Nanobody design against an XRE family transcriptional regulator

Target, an XRE family transcriptional regulator: MDIKRIWETAGLKQRNEMLTLIVMDGVSYPTAYSWRNGTRRPKPLYQENIRNYVKDVFGIDATVNELFPEKG

Starting nanobody, numbered sequentially along the chain: QVKLEESGGGLVQAGGSLRLSCAASERLFDDDFMAWFRQAPGAEREFVAVIAWGSDFAYYADSVKGRFTISRDNAKVTVYLQMNNLKREDTAVYFCAVVVVRNPDGEPRPKFYWGQGTQVTVSS

A model of the two together, with the target as the first chain:
Amino acid sequence: MDIKRIWETAGLKQRNEMLTLIVMDGVSYPTAYSWRNGTRRPKPLYQENIRNYVKDVFGIDATVNELFPEKG
Amino acid sequence: QVKLEESGGGLVQAGGSLRLSCAASERLFDDDFMAWFRQAPGAEREFVAVIAWGSDFAYYADSVKGRFTISRDNAKVTVYLQMNNLKREDTAVYFCAVVVVRNPDGEPRPKFYWGQGTQVTVSS
């Protein structure tokens, strides 16, 4: 399940928690949006943090490639 | 608009404990967050811990997990940071923040309001 699908099925509380964690890492608001919407893939330095946040906030243990699939 | 006042910093020996407090000047809403950040000399400000105002959600930076605990008192509009087993690396100015995540136009926009900071110095 990719990040956009997870986000779209989440409640407002979980969305606010996840967004807050991402911006706490110093990620700009437009950048966080691009990752959430699936239009851009996070840089490697953020990928593991985002994976951990998804597990802690949504209870989903997905790999980086499942969350942010590469397009062929 | 929101004013924050931190207190509780000081000098403490390694292995010791401190409790920081931060009081907000205005009421907060259930979808707000309060957080602690810190900044060591010559470093960028870094995240320490966050707590949701309306739930039991709390989250910690890896460097402080198991040693620091964030908590709140909604009636006093105050967030706390209990810091145990302090290390030299914890020396920094600690900043309180309120994070407002509102969607007036349907697009969430986190907004930070910062305190002035309180110094924590851990002697070895």

All structures and binding outcomes described here are computed, not measured.

1. V101D changes a CDR3 valine that rests against the target's N16. The mutation is predicted to impair binding. No reliable pose emerges, perhaps because a charged carboxylate is costly to bury where a small nonpolar group sat. The starting design remains the parent sequence.

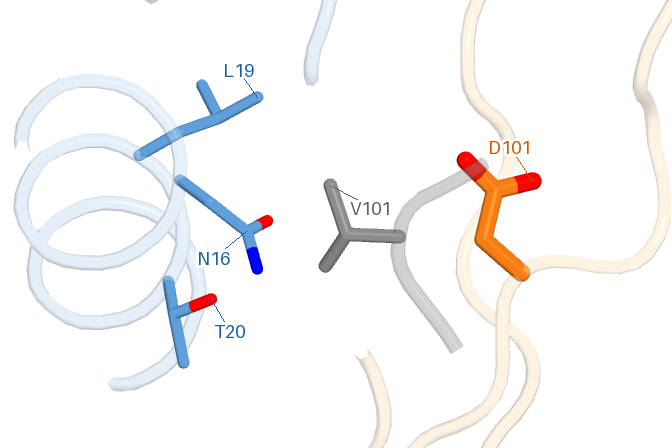
V101D beside target N16, L19 and T20, with the old side chain gray, the new one orange and target residues blue. Dashes in these pictures mark polar contacts in a single prediction; some don't hold up in repeat predictions, and the text doesn't count them.

2. F57W enlarges a CDR2 ring that lies against E17, L21 and V57 of the target. The change is predicted to be tolerated, with no clear gain, and is not kept. Tryptophan retains E17 and L21 but loses the target's V57, so the extra ring area seems to add little here.

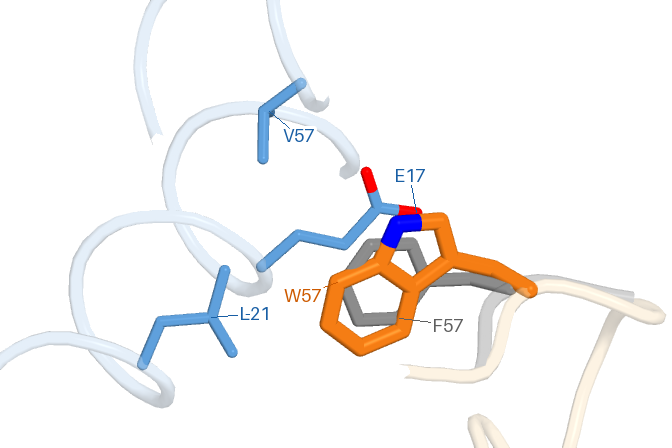
F57W with target E17, L21 and V57.

3. F57M gives the same position a flexible, nonaromatic side chain. Predicted binding is about unchanged, and the parent sequence stands. Methionine also covers target E17 and L21 without reaching V57, while binder P108 loses its contact with target L19. An aromatic ring appears dispensable for covering this patch.

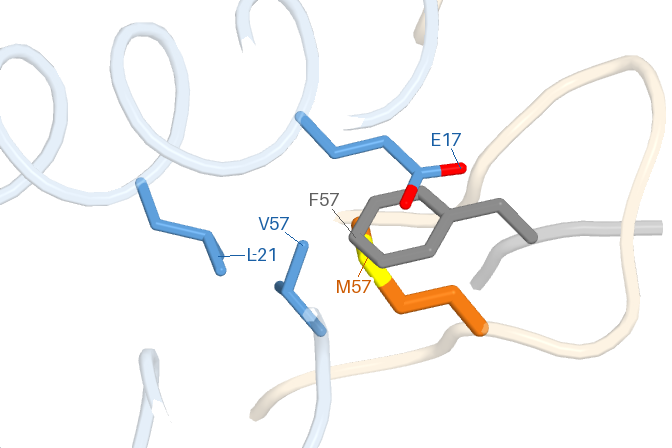
F57M with target E17, L21 and V57.

4. R109I replaces a CDR3 arginine that only grazes target Y29. The predicted effect is neutral, and the mutation is dropped. Isoleucine settles against the tyrosine, but this added nonpolar contact brings no evident benefit.

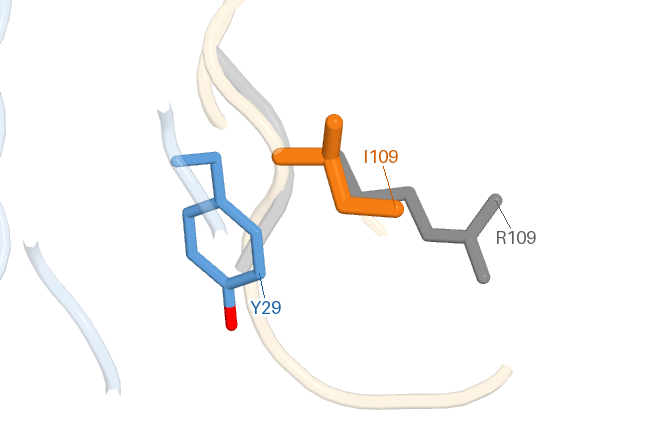
R109I next to target Y29.

5. E107G removes a CDR3 side chain that leans on target Y33. This is predicted to diminish binding, so the glutamate stays. The mutant cannot be placed with confidence; glycine may both give up useful contact and loosen the loop.

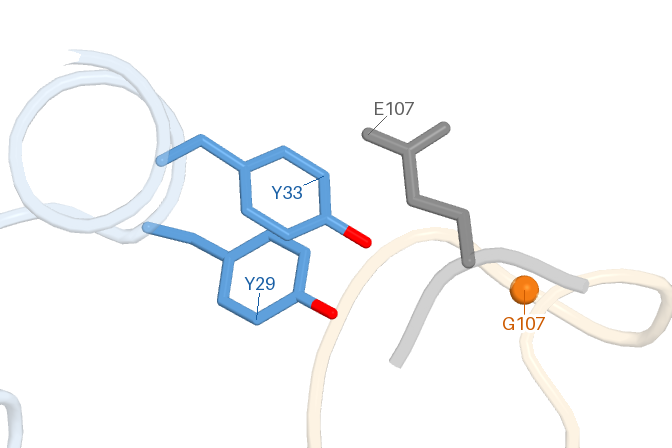
E107G, overlaid on the parent pose, with target Y29 and Y33.

6. P108L alters a CDR3 proline that contacts target L19 and hydrogen-bonds through its backbone to target Y29. The predicted effect is negative, and proline is retained. The model finds no convincing pose. Proline's ring restricts the backbone, and leucine probably cannot hold the same loop shape.

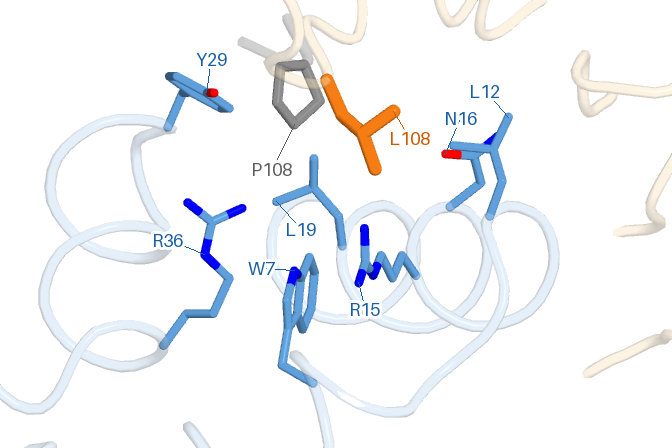
P108L among target W7, L12, R15, N16, L19, Y29 and R36.

7. P110L alters another CDR3 proline, which sits against target L19, V23 and Y29. The mutation is predicted to improve binding and joins the parent sequence. Leucine keeps those contacts and adds a backbone hydrogen bond to Y29, while binder N103 gains a hydrogen bond to target N16. Leucine has the backbone NH that proline lacks, and its side chain likely suits this hydrophobic patch.

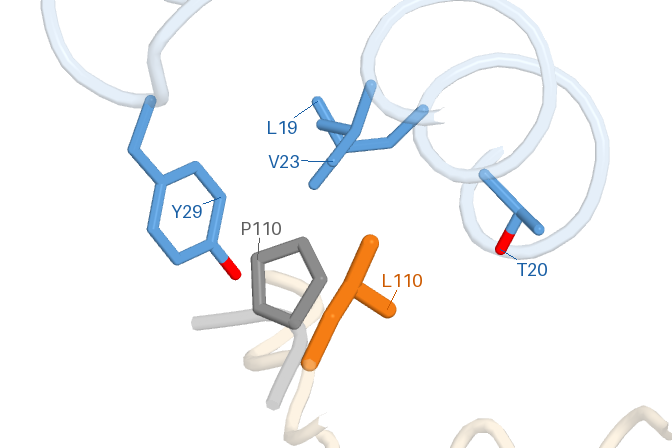
P110L with target L19, T20, V23 and Y29.

8. P108D puts a charge in place of a proline that, in the new parent sequence, nestles against target W7, R15, N16 and L19 and keeps its backbone bond to Y29. It is predicted to be severely damaging and is discarded. No dependable pose results. Even with R15 nearby, aspartate seems a poor substitute for a compact, rigid, nonpolar ring.

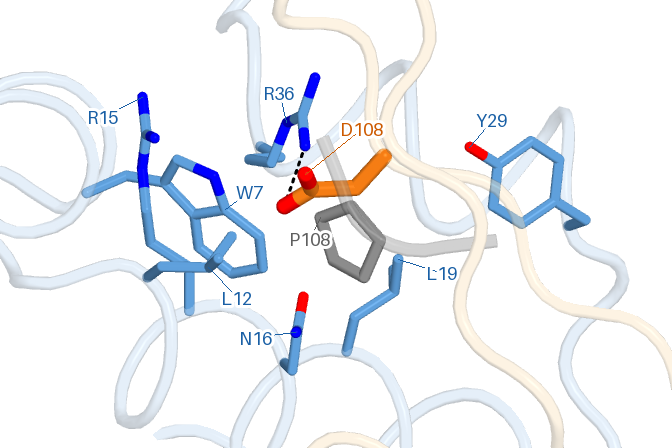
P108D among target W7, L12, R15, N16, L19, Y29 and R36.

9. D31N+R109Q neutralizes two binder charges. D31, in CDR1, only brushes target N16, while R109 now hydrogen-bonds to target Y33 and, through its backbone, to Y29. The pair is predicted to be advantageous, and both mutations are carried forward. N31 still just brushes N16, and Q109 makes only marginal contact with Y29. These contacts do not explain the gain, and neither mutation can be credited alone.

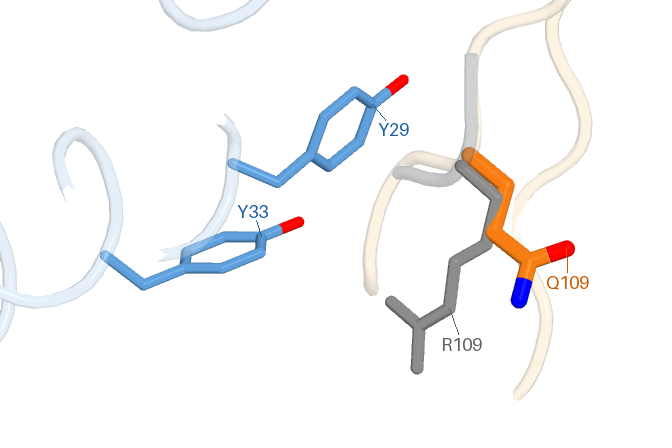
R109Q with target Y29 and Y33.

10. P108L returns on the updated parent sequence, where the proline contacts target W7, R15, N16 and L19 and its backbone bonds to Y33. Binding is predicted to diminish sharply, and the mutant is set aside. Again there is no trustworthy pose, suggesting that hydrophobicity cannot replace proline's shape.

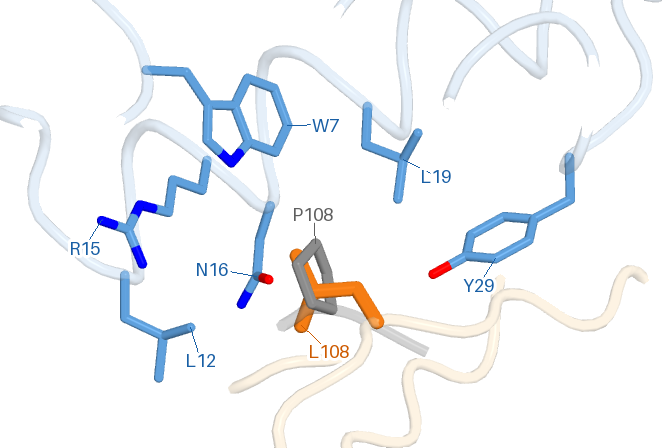
P108L among target W7, L12, R15, N16, L19 and Y29.

11. F33G strips away a CDR1 ring that spans target N16, E17 and T20. The predicted effect is strongly negative, so F33 stays. The model cannot settle on a pose. Glycine presumably leaves a gap where the ring covered the face of a target helix.

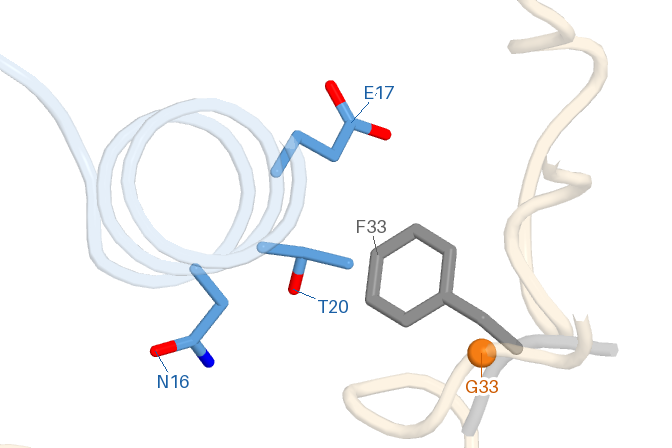
F33G with target N16, E17 and T20.

12. G54Q+L110G changes a CDR2 glycine that skims target K13, together with the leucine that now covers target L19, T20, V23 and Y29. The combination is predicted to impair binding greatly and is not adopted. Q54 finds no stable partner, and G110 scarcely reaches Y29. Binder N103 and G106 lose their contacts with target L12, N16 and R15, although binder N31, V101 and R102 gain contacts with target N16, L19 and L12, respectively. Losing the leucine is a plausible cause, but G54Q may contribute.

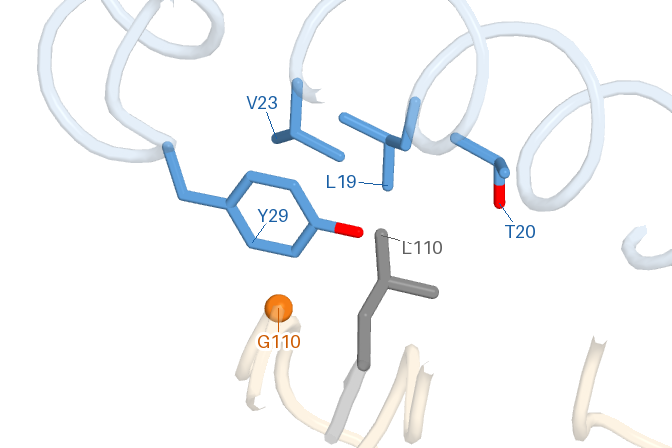
L110G with target L19, T20, V23 and Y29.

13. L110A shortens that leucine alone, on the same patch of target L19, T20, V23 and Y29. The mutation is predicted to be highly damaging, and leucine remains. Alanine preserves the backbone hydrogen bond to Y29 but none of the packing, and binder E107 loses a salt bridge to target R15. The backbone bond thus appears insufficient without a side chain that fills the patch.

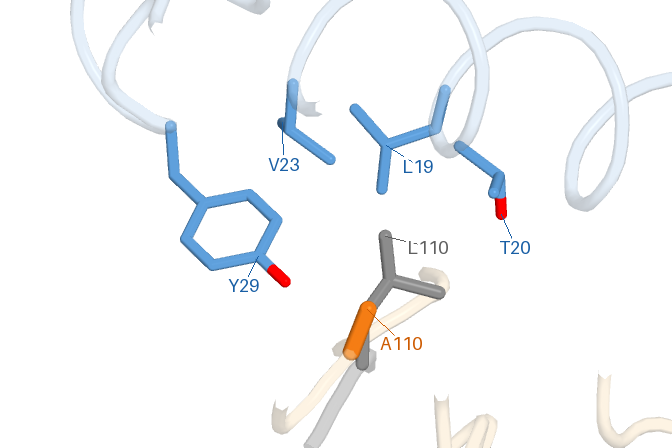
L110A with target L19, T20, V23 and Y29.

14. F57L+P108M replaces both the ring on target E17, L21 and V57 and the proline on target W7, R15, N16 and L19. A large negative effect is predicted, and neither is kept. No credible pose is found. The earlier substitutions at these positions make P108M the likelier cause, though this mutant does not separate the two.

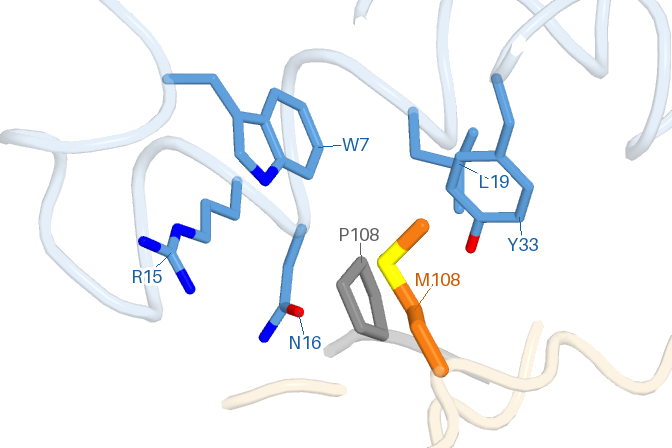
P108M, overlaid on the parent pose, with target W7, R15, N16, L19 and Y33.

15. Y59L+G106R changes a CDR2 tyrosine lying on target L21, Y53 and D56, and a CDR3 glycine whose backbone hydrogen-bonds to target R15. Together they are predicted to diminish binding severely, leaving the parent sequence as it is. The pose becomes uncertain. Leucine may cover too little surface, or arginine may distort the loop and repel R15; either could be responsible.

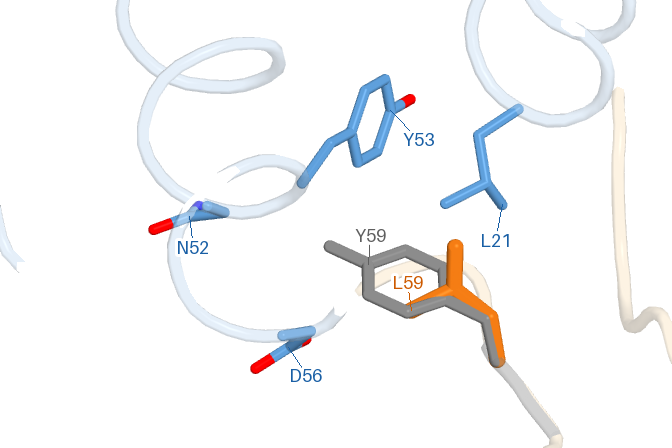
Y59L, overlaid on the parent pose, with target L21, N52, Y53 and D56.

16. V101Q puts a longer, neutral polar side chain where valine meets target N16. It is predicted to impair binding heavily and is rejected. Glutamine does hydrogen-bond to N16, but binder N103 loses its own bond to N16 and its contact with target L12, and binder G106 loses its bond to target R15. Taken with V101D, this suggests that a small nonpolar residue best supports the surrounding loop.

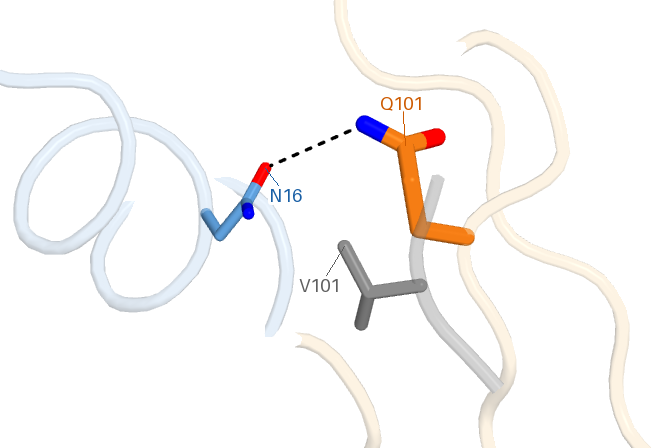
V101Q next to target N16.

17. P108F sets an aromatic ring in the proline's place against target W7, R15, N16 and L19. The predicted effect is strongly negative, and P108 is kept. As with every other replacement here, no firm pose emerges, which points to a need for proline's compact, constrained shape.

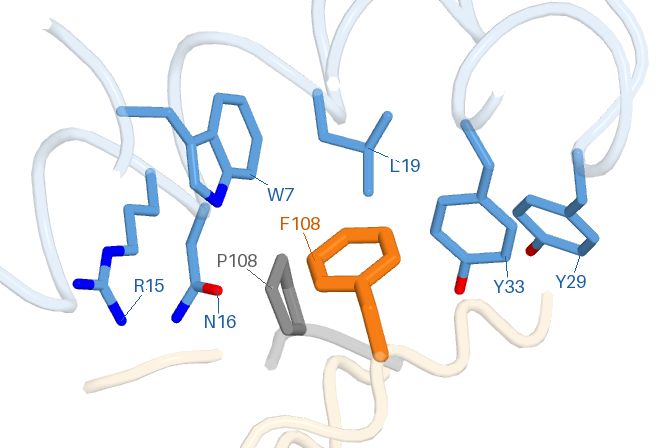
P108F among target W7, R15, N16, L19, Y29 and Y33.

18. F57W is revisited with D31N, R109Q and P110L in place, the phenylalanine still lying on target E17, L21 and V57. This time it is predicted to boost binding, and it is retained. Tryptophan keeps E17 and L21, gives up V57 and adds a hydrogen bond to target D56, presumably through its indole NH. That bond is absent in mutant 2, so the benefit may depend on a pose shaped by the intervening mutations.

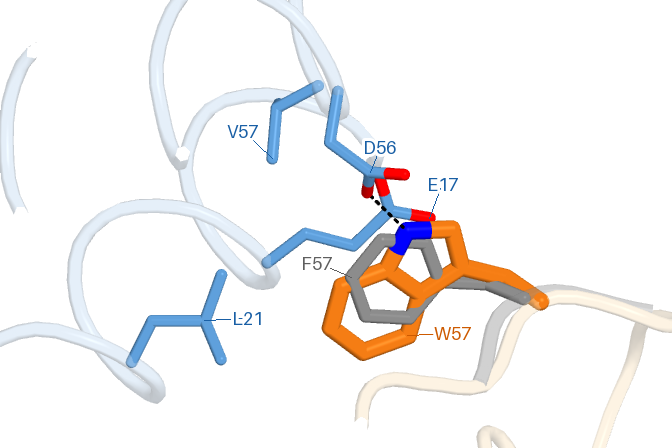
F57W with target E17, L21, D56 and V57.

The best design overall carries D31N+F57W+R109Q+P110L. It is predicted to bind far better than the starting nanobody, with moderate confidence in the modelled interface.

Final sequence: QVKLEESGGGLVQAGGSLRLSCAASERLFDNDFMAWFRQAPGAEREFVAVIAWGSDWAYYADSVKGRFTISRDNAKVTVYLQMNNLKREDTAVYFCAVVVVRNPDGEPQLKFYWGQGTQVTVSS

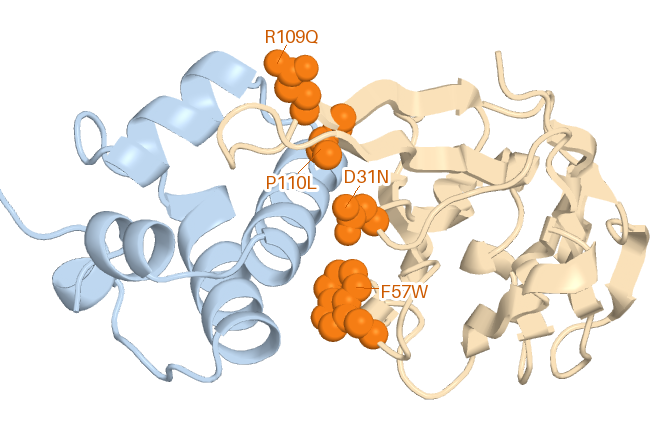
The final complex, with the target pale blue, the binder pale orange and side chains that differ from the start shown as orange spheres.

The predictions favor a binder that covers the target's helical face from N16 to M24 with nonpolar side chains. In CDR3, position 110 suits leucine, which spans target L19, T20, V23 and Y29 and bonds to Y29 through its backbone. Position 108 calls for proline against target W7, R15, N16 and L19, and position 101 for a small hydrophobic residue beside N16. Binder F33 supplies a ring over target N16, E17 and T20. Binder A35, F37, F47, V50 and F112 surround target M24, and Y59 lies on target L21, Y53 and D56, although none of these is tested alone.

Polar contacts complete the modelled interface. Binder E107 forms salt bridges with target R15 and R36 and a hydrogen bond with W7, binder N103 bonds to target N16, and the G106 backbone bonds to target R15. Position 57 is more permissive, with tryptophan favored when it can reach target D56, and the neutral amides at 31 and 109 are favored as a pair. The predictions argue against replacing P108, shrinking F33, E107 or L110, or putting aspartate or glutamine at 101, where even a new hydrogen bond comes at the expense of the loop's other contacts.